# Mutational analysis of a nanobody against the Veg protein

The site considered here, on the Veg protein of the Terrabacteria group, poses a problem of mixed chemistry. A helix bearing both acidic and aliphatic side chains lies beside a strand with exposed backbone groups, so a binder must cover nonpolar surface without depriving polar atoms of hydrogen-bond partners. All structures and binding outcomes below come from computation rather than measurement.

Target sequence: MNISDIRDEIKSLVNKEIMLKVSGSRAKTTMMKGIVNEVYSNIFTVLVDGVNKSFTYADVAIGDVCIYHM

Starting nanobody (VHH) sequence: QVQLQESGGGLVQAGGSLRLSCAASGRNVDEYTYGWFRQAPGKEREFVAAIRPVEGRTKYVDSVKGRFTISRDNSKNTVYLEMNSLKPEDTAVYYCGATLILLLLQVTPSSIAYWGQGTQVTVSS

Folding the sequences together gives this model.
Amino acid sequence: MNISDIRDEIKSLVNKEIMLKVSGSRAKTTMMKGIVNEVYSNIFTVLVDGVNKSFTYADVAIGDVCIYHM
Amino acid sequence: QVQLQESGGGLVQAGGSLRLSCAASGRNVDEYTYGWFRQAPGKEREFVAAIRPVEGRTKYVDSVKGRFTISRDNSKNTVYLEMNSLKPEDTAVYYCGATLILLLLQVTPSSIAYWGQGTQVTVSS
């Protein structure tokens, strides 16, 4: 698994509306819709209902954050 | 729902070329991520290539880079896999798959929502 490849793919999605599936503790899964905003070294942000939420590339790599087309 | 039909497989000599087609119906080909996968006898189905909707970013398994090209034609609602410099180890049933997954690194056999029936590619030495 390559963090820089994940970061590059997410950079190509900046300003695009996406659907996120986020797996939490105790098998909890949350679906959220947002616009990819900023891409940093180890995290990226998604604007969800006016709130900037942070996600790690590591969570994408292990499948805890999945990104879908709207 | 999307329905997928592969075609273009066959018998070809090593070093030869084939173009596989995946005709989609029910939805525009530009609304899904499409992948090509292959399965040789006794092996697991493996990722070959994928193409993302809209801008068409692609990803390939290392063993096919420089030899295979995935593309799409929105007017024909079809995804293609151009296979050049074919080797005997490319012999497999090739499957087209569709998913709403947007990140290509997350496109695996388990993440595919819709599969075609497959087309056989046989590369002889």

Numbering is sequential along each chain rather than by an antibody scheme, and residues belong to the nanobody unless assigned to the target. In the starting model, CDR3 residues L100 to Q106 pair with the target's terminal strand and reach across to its helix, which R52 and R57 of CDR2 also contact. Each variant is built on and compared with the template, meaning the best design so far.

Variant 1. Predicted affinity for R52K+L102M+L103S goes down sharply. No reliable pose emerges. In the template, R52 hydrogen-bonds to target S12, L102 lies against target L13, K16 and I67 to H69, and L103 rests on target E9, I10 and I67. Serine plausibly leaves that last, largely nonpolar patch uncovered, although the three mutations cannot be separated.

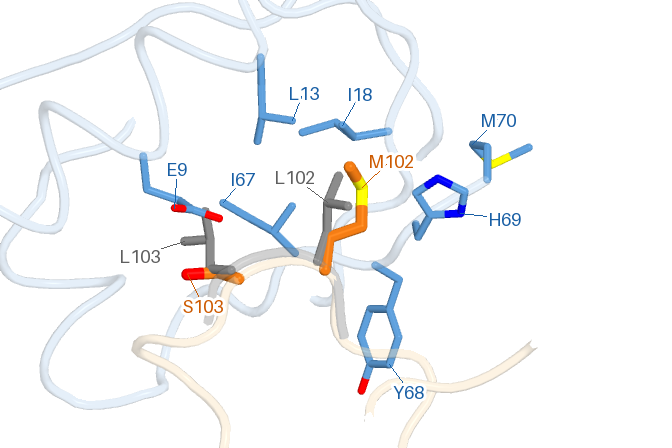
L102M+L103S near target E9, L13 and I67 to H69, with old side chains in gray, new ones in orange and target residues in blue. Here and below, any dashes link polar atoms that lie close in one sampled model; the text counts only contacts that most of the models share.

Variant 2. Incorporating L105N is predicted to boost affinity. Asparagine in this CDR3 position keeps leucine's packing on target I6 and its backbone hydrogen bond to target E9, and adds a side-chain hydrogen bond to the same glutamate. That extra partner for the carboxylate probably explains the gain. Elsewhere, Q106 gains contact with target V60 and L103 loses target I10. L105N enters the template.

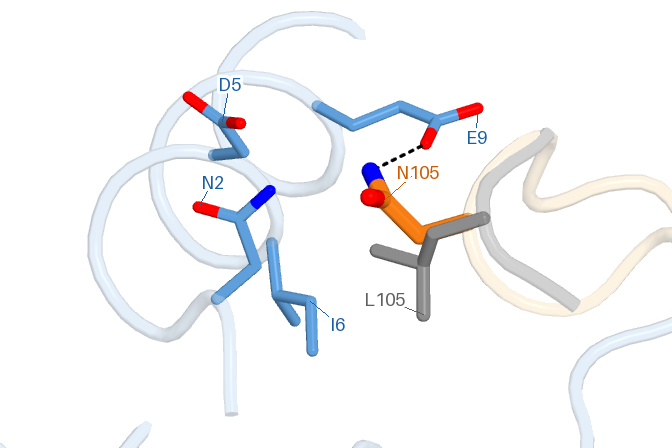
L105N with target N2, D5, I6 and E9.

Variant 3. The Y32L+N105K+Q106L change severely hurts predicted binding. The complex cannot be modelled with confidence. Y32 in CDR1 only grazes target H69, but N105 bonds to target E9 and Q106 to the target backbone at V60, V65 and I67. Leucine cannot make the glutamine's side-chain bonds, which is one likely cost.

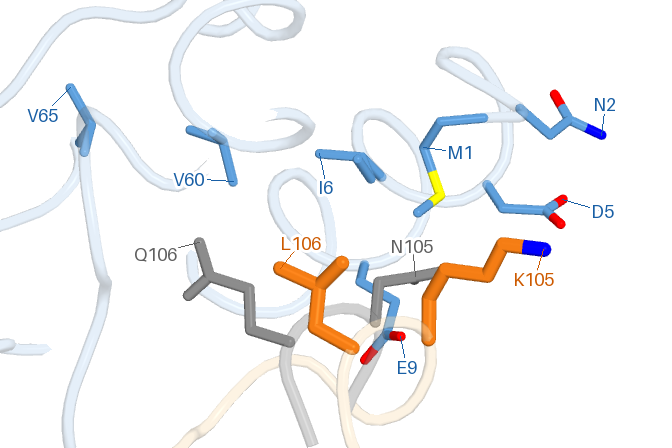
N105K+Q106L with target I6, E9, V60 and V65.

Variant 4. With I101K included, the binder is expected to underperform the template. Lysine retains the packing on target Y68 and also reaches target C66, while L103 regains target I10 and Q106 loses its packing on target V60. These contacts do not clearly explain the decline, though a branched hydrocarbon may suit the tyrosine ring better than a flexible, charged chain.

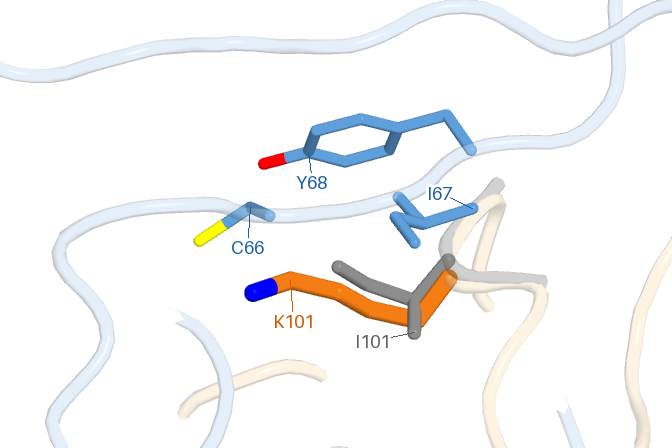
I101K with target C66, I67 and Y68.

Variant 5. The bottom line on Y32E is that predicted binding is essentially unaffected. Tyrosine has only a glancing contact with target H69, and glutamate has no stable partner. The position appears peripheral, and the template keeps Y32.

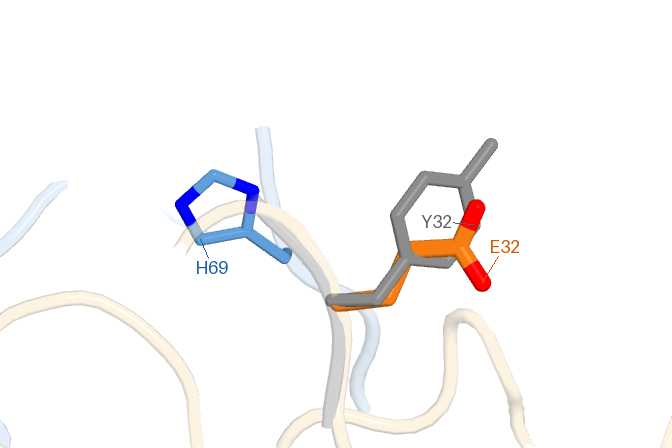
Y32E with target H69.

Variant 6. By the model's reckoning, L100V+L104V is a far weaker binder than the template. It has no dependable pose. L100 pairs backbone to backbone with target H69, and L104 bonds through its backbone to target E9, each also packing on its partner. Valine could in principle keep both bonds, so the contacts leave the size of the loss unexplained.

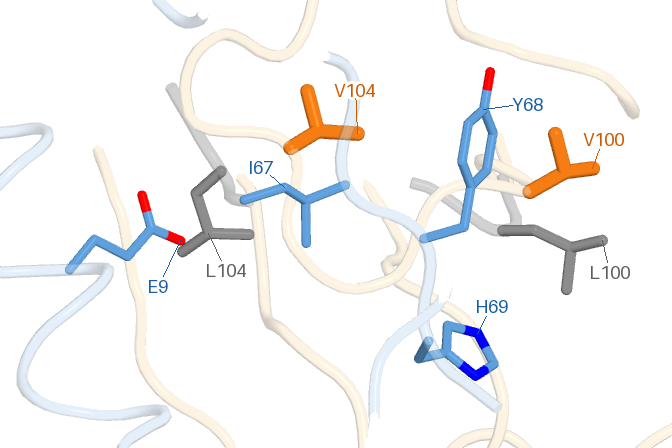
L100V+L104V overlaid on the template's pose, with target E9, Y68 and H69.

Variant 7. Predicted affinity for Y32D+L102R+L103N falls steeply. Its placement on the target is uncertain. Since position 32 tolerates an acid in variant 5, the likelier cause is putting charged and polar groups in place of the leucines that cover target L13 and I67.

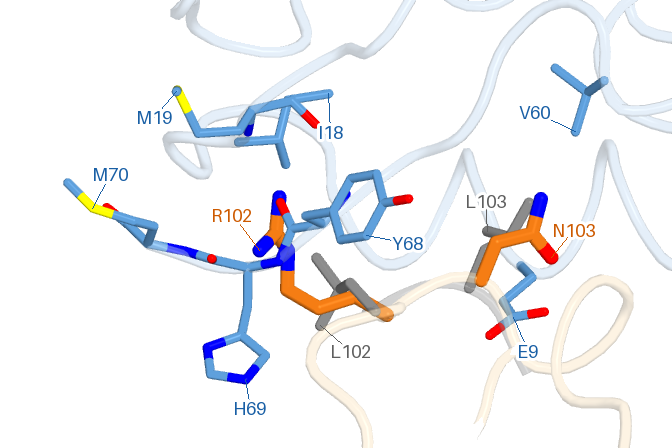
L102R+L103N overlaid on the template's pose, with target E9, Y68 and H69.

Variant 8. Incorporating Y32E+R52Y+L102I is expected to reduce affinity greatly. No convincing complex forms. Y32E alone is neutral, which points to the other two mutations. Tyrosine is bulky and cannot keep the salt bridge that R52 makes with target E9 in this template, while isoleucine moves the side-chain branch closer to the backbone that pairs with target I67.

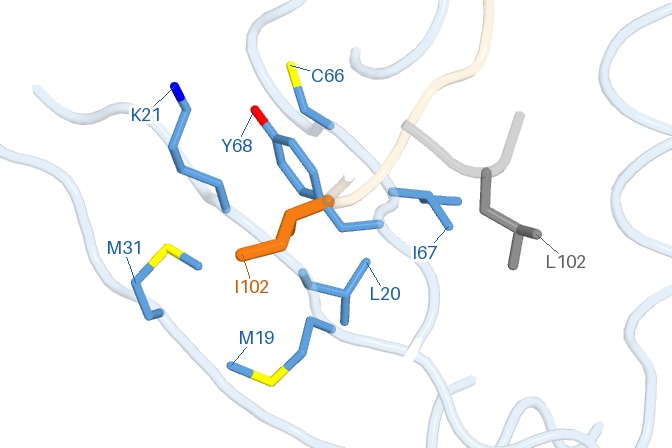
L102I overlaid on the template's pose, with target C66, I67 and Y68.

Variant 9. The N28D+E31K change helps predicted binding. Both positions lie in CDR1. Residue 28 has no steady target contact in either form, whereas K31 packs on target H69, which glutamate only brushes. V54 in CDR2 also settles against target L13 and K16, and L103 recovers target I10. Closer seating may underlie the gain, but neither mutation is tested alone. Both enter the template.

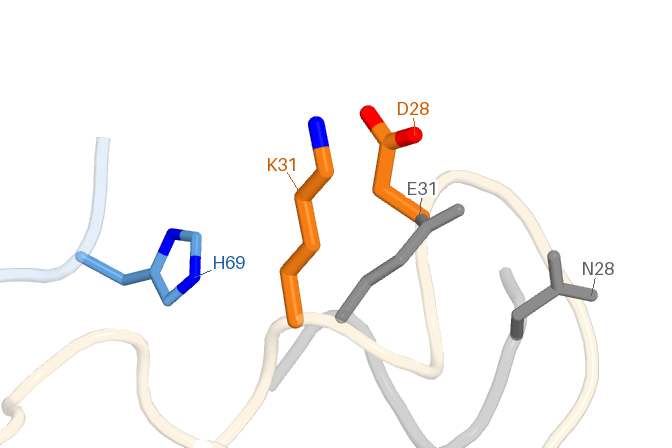
N28D+E31K with target H69.

Variant 10. With R52K+L104Q included, the binder is predicted to trail the template by a wide margin. The model cannot place it reliably. In the template, R52 and L104 both engage target E9. Lysine keeps the positive charge but has fewer hydrogen-bond donors, and the longer glutamine may fit poorly where the loop backbone meets the carboxylate.

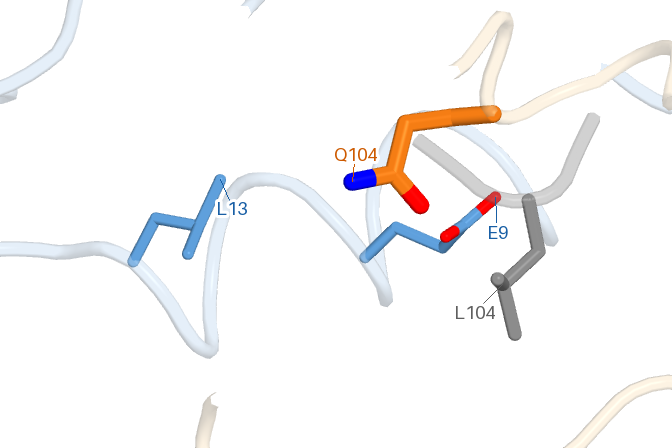
L104Q overlaid on the template's pose, with target E9 and L13.

Variant 11. For R52K+L103M, the bottom line is poorer predicted binding. K52 keeps the salt bridge to target E9 but loses arginine's other contacts, including those with target S12 and L13. M103 extends leucine's packing to target I6 and V60. Meanwhile, N105 gives up its backbone bond to target E9 and bonds to the target backbone at V60 and A61, and V54 leaves target L13 and K16. Broader packing thus comes with an apparent shift on the helix. Because a pose survives with R52K here, L104Q probably contributes to the larger loss in variant 10.

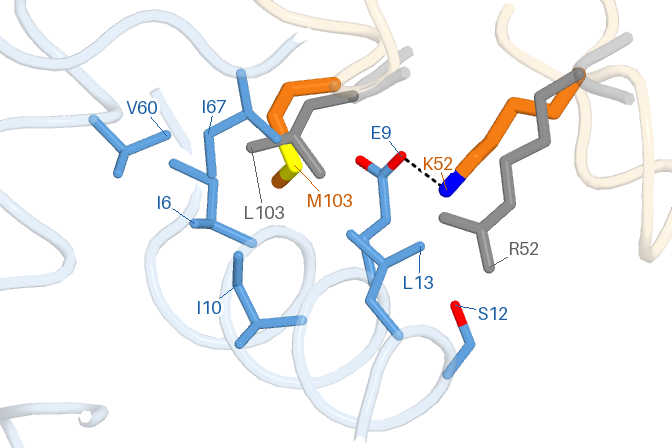
R52K+L103M with target I6, E9, I10, S12, L13, V60 and I67.

Variant 12. The model rates E55M+L104Y a much weaker binder than the template. No trustworthy pose results. E55 in CDR2 only skims target S12 and K16, whereas L104 sits directly on target E9, so crowding by the aromatic ring is the more plausible cause.

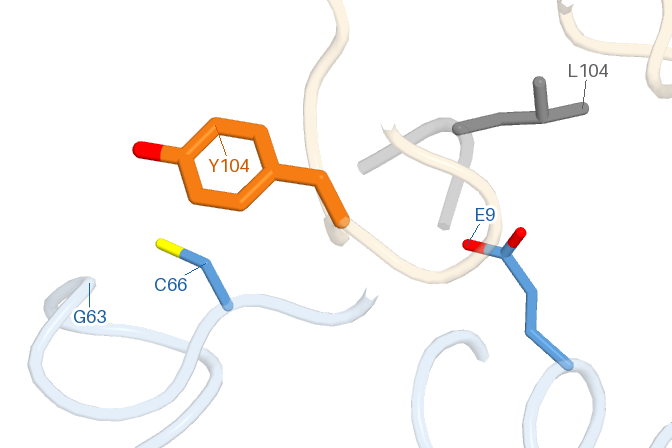
L104Y overlaid on the template's pose, with target E9, G63 and C66.

Variant 13. Predicted affinity for L103M+L104W+N105D drops markedly. The binding geometry is left unresolved. All three positions contact target E9 in the template. Tryptophan may be too large there, and aspartate replaces a hydrogen-bond donor with a charge that should repel the glutamate.

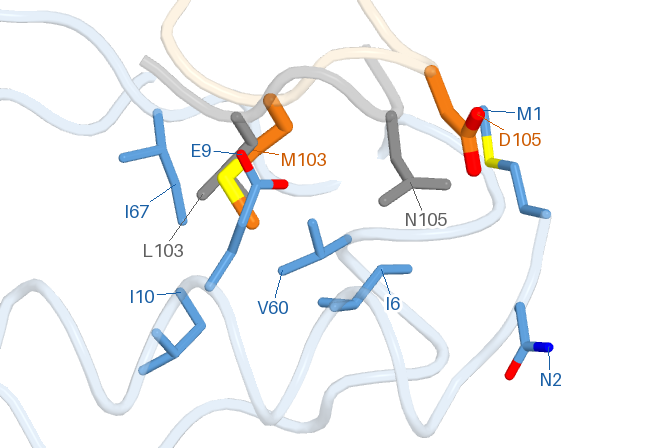
L103M+N105D with target I6, E9, I10, V60 and I67.

Variant 14. Incorporating R52S+L104T+A113D is predicted to raise affinity. T104 keeps the backbone bond to target E9 and replaces leucine's packing with a side-chain hydrogen bond. Threonine is close in shape to the valine of variant 6, which suggests that its hydroxyl matters, though neither is tested alone. S52 makes none of arginine's contacts with target E9, S12 and L13, so these are dispensable in this setting. Position 113 in CDR3 has no steady target contact before or after, and Q106 loses packing on target C66. All three mutations enter the template.

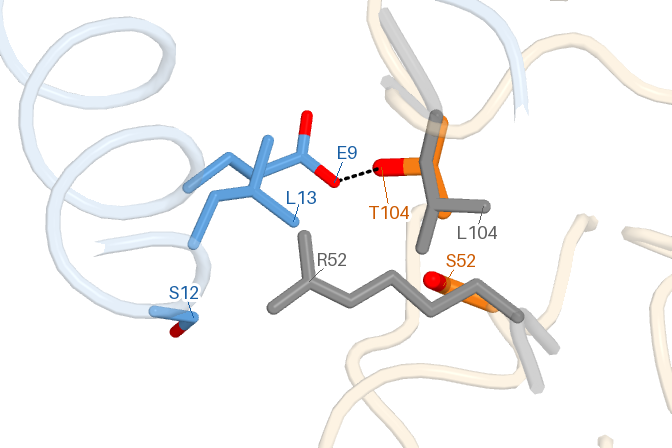
R52S+L104T with target E9, S12 and L13.

Variant 15. The R57V+L100F+L102I change hurts predicted binding. V57 still packs on target E9, F100 and I102 keep their backbone pairing, and I102 touches the same target residues as leucine. Only the contact of V54 with target L13 disappears. The contacts say little about the cause, though removing a positive charge beside the acidic helix may contribute.

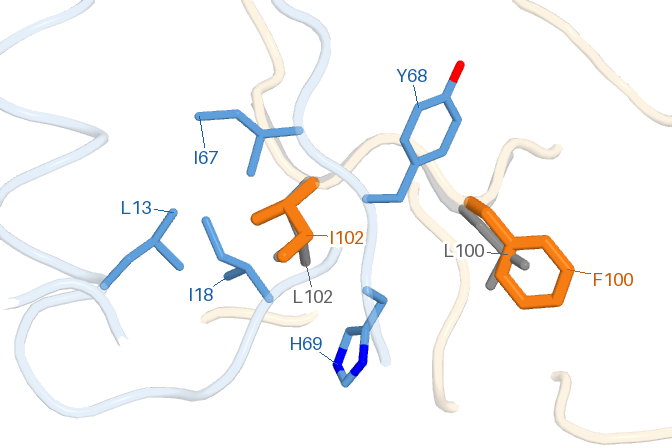
L100F+L102I with target L13, I67, Y68 and H69.

Variant 16. With D30S+V54I+L100E included, the binder is expected to track the template closely. Position 30 in CDR1 remains without a steady contact. I54 adds target S12 and K16 to valine's contact with target L13, and E100 keeps its backbone bond to target H69 while also packing on it. The extra contacts bring no clear net benefit, and the template is unchanged.

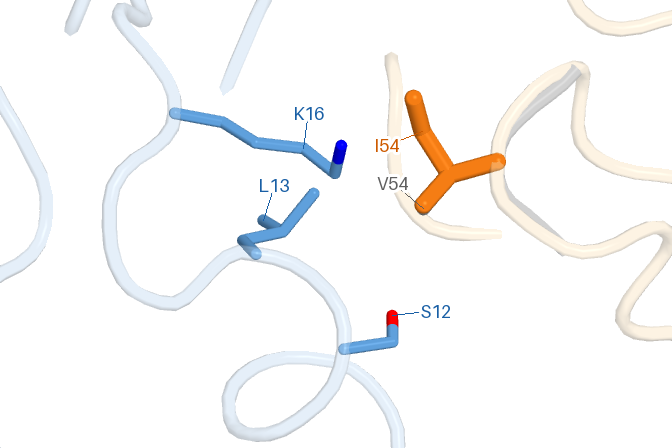
V54I with target S12, L13 and K16.

Variant 17. The bottom line on E55R+L100N is much poorer predicted binding. R55 moves from target S12 to target D8 and E9, forming a salt bridge with the latter, and R57 gains salt bridges to target D5 and E9. N100 keeps its backbone bond and adds packing on target Y68. However, V54 loses target L13, and L103 loses target I10 and I67. The new ion pairs seem to come at the expense of nonpolar packing, which they do not make up for.

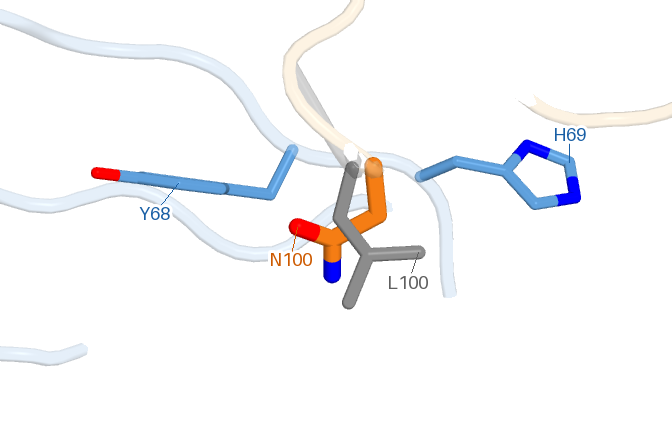
L100N with target Y68 and H69.

The best design overall is variant 14, which carries N28D+E31K+R52S+L104T+L105N+A113D. It has a confidently modelled interface and is predicted to bind far better than the starting nanobody.

Final sequence: QVQLQESGGGLVQAGGSLRLSCAASGRDVDKYTYGWFRQAPGKEREFVAAISPVEGRTKYVDSVKGRFTISRDNSKNTVYLEMNSLKPEDTAVYYCGATLILLTNQVTPSSIDYWGQGTQVTVSS

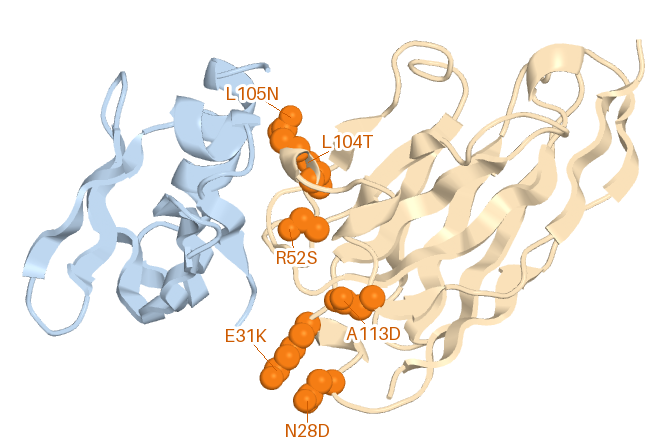
The whole final complex, with the target in pale blue, the nanobody in pale orange and side chains that differ from the start as orange spheres.

Against this target, the predictions favor a CDR3 that pairs with the terminal strand, through the backbones of positions 100 and 102 at target H69 and I67 and through the Q106 side chain at target V60, V65 and I67. They favor leucines at 102 and 103 to cover target I10, L13 and I67, and isoleucine at 101 against target Y68. Target E9 is best served by small, neutral hydrogen-bond donors, T104 and N105. At the margins, K31 rests on target H69, V54 on target L13 and R57 on target E9, while position 52 can be small.

The predictions disfavor lysine at 101 and, with less certainty because the mutations come in groups, polar replacements at 102 and 103, large side chains at 104, charges at 105 and loss of the amide at 106. Additional salt bridges to the helix are best avoided when they displace the nonpolar contacts.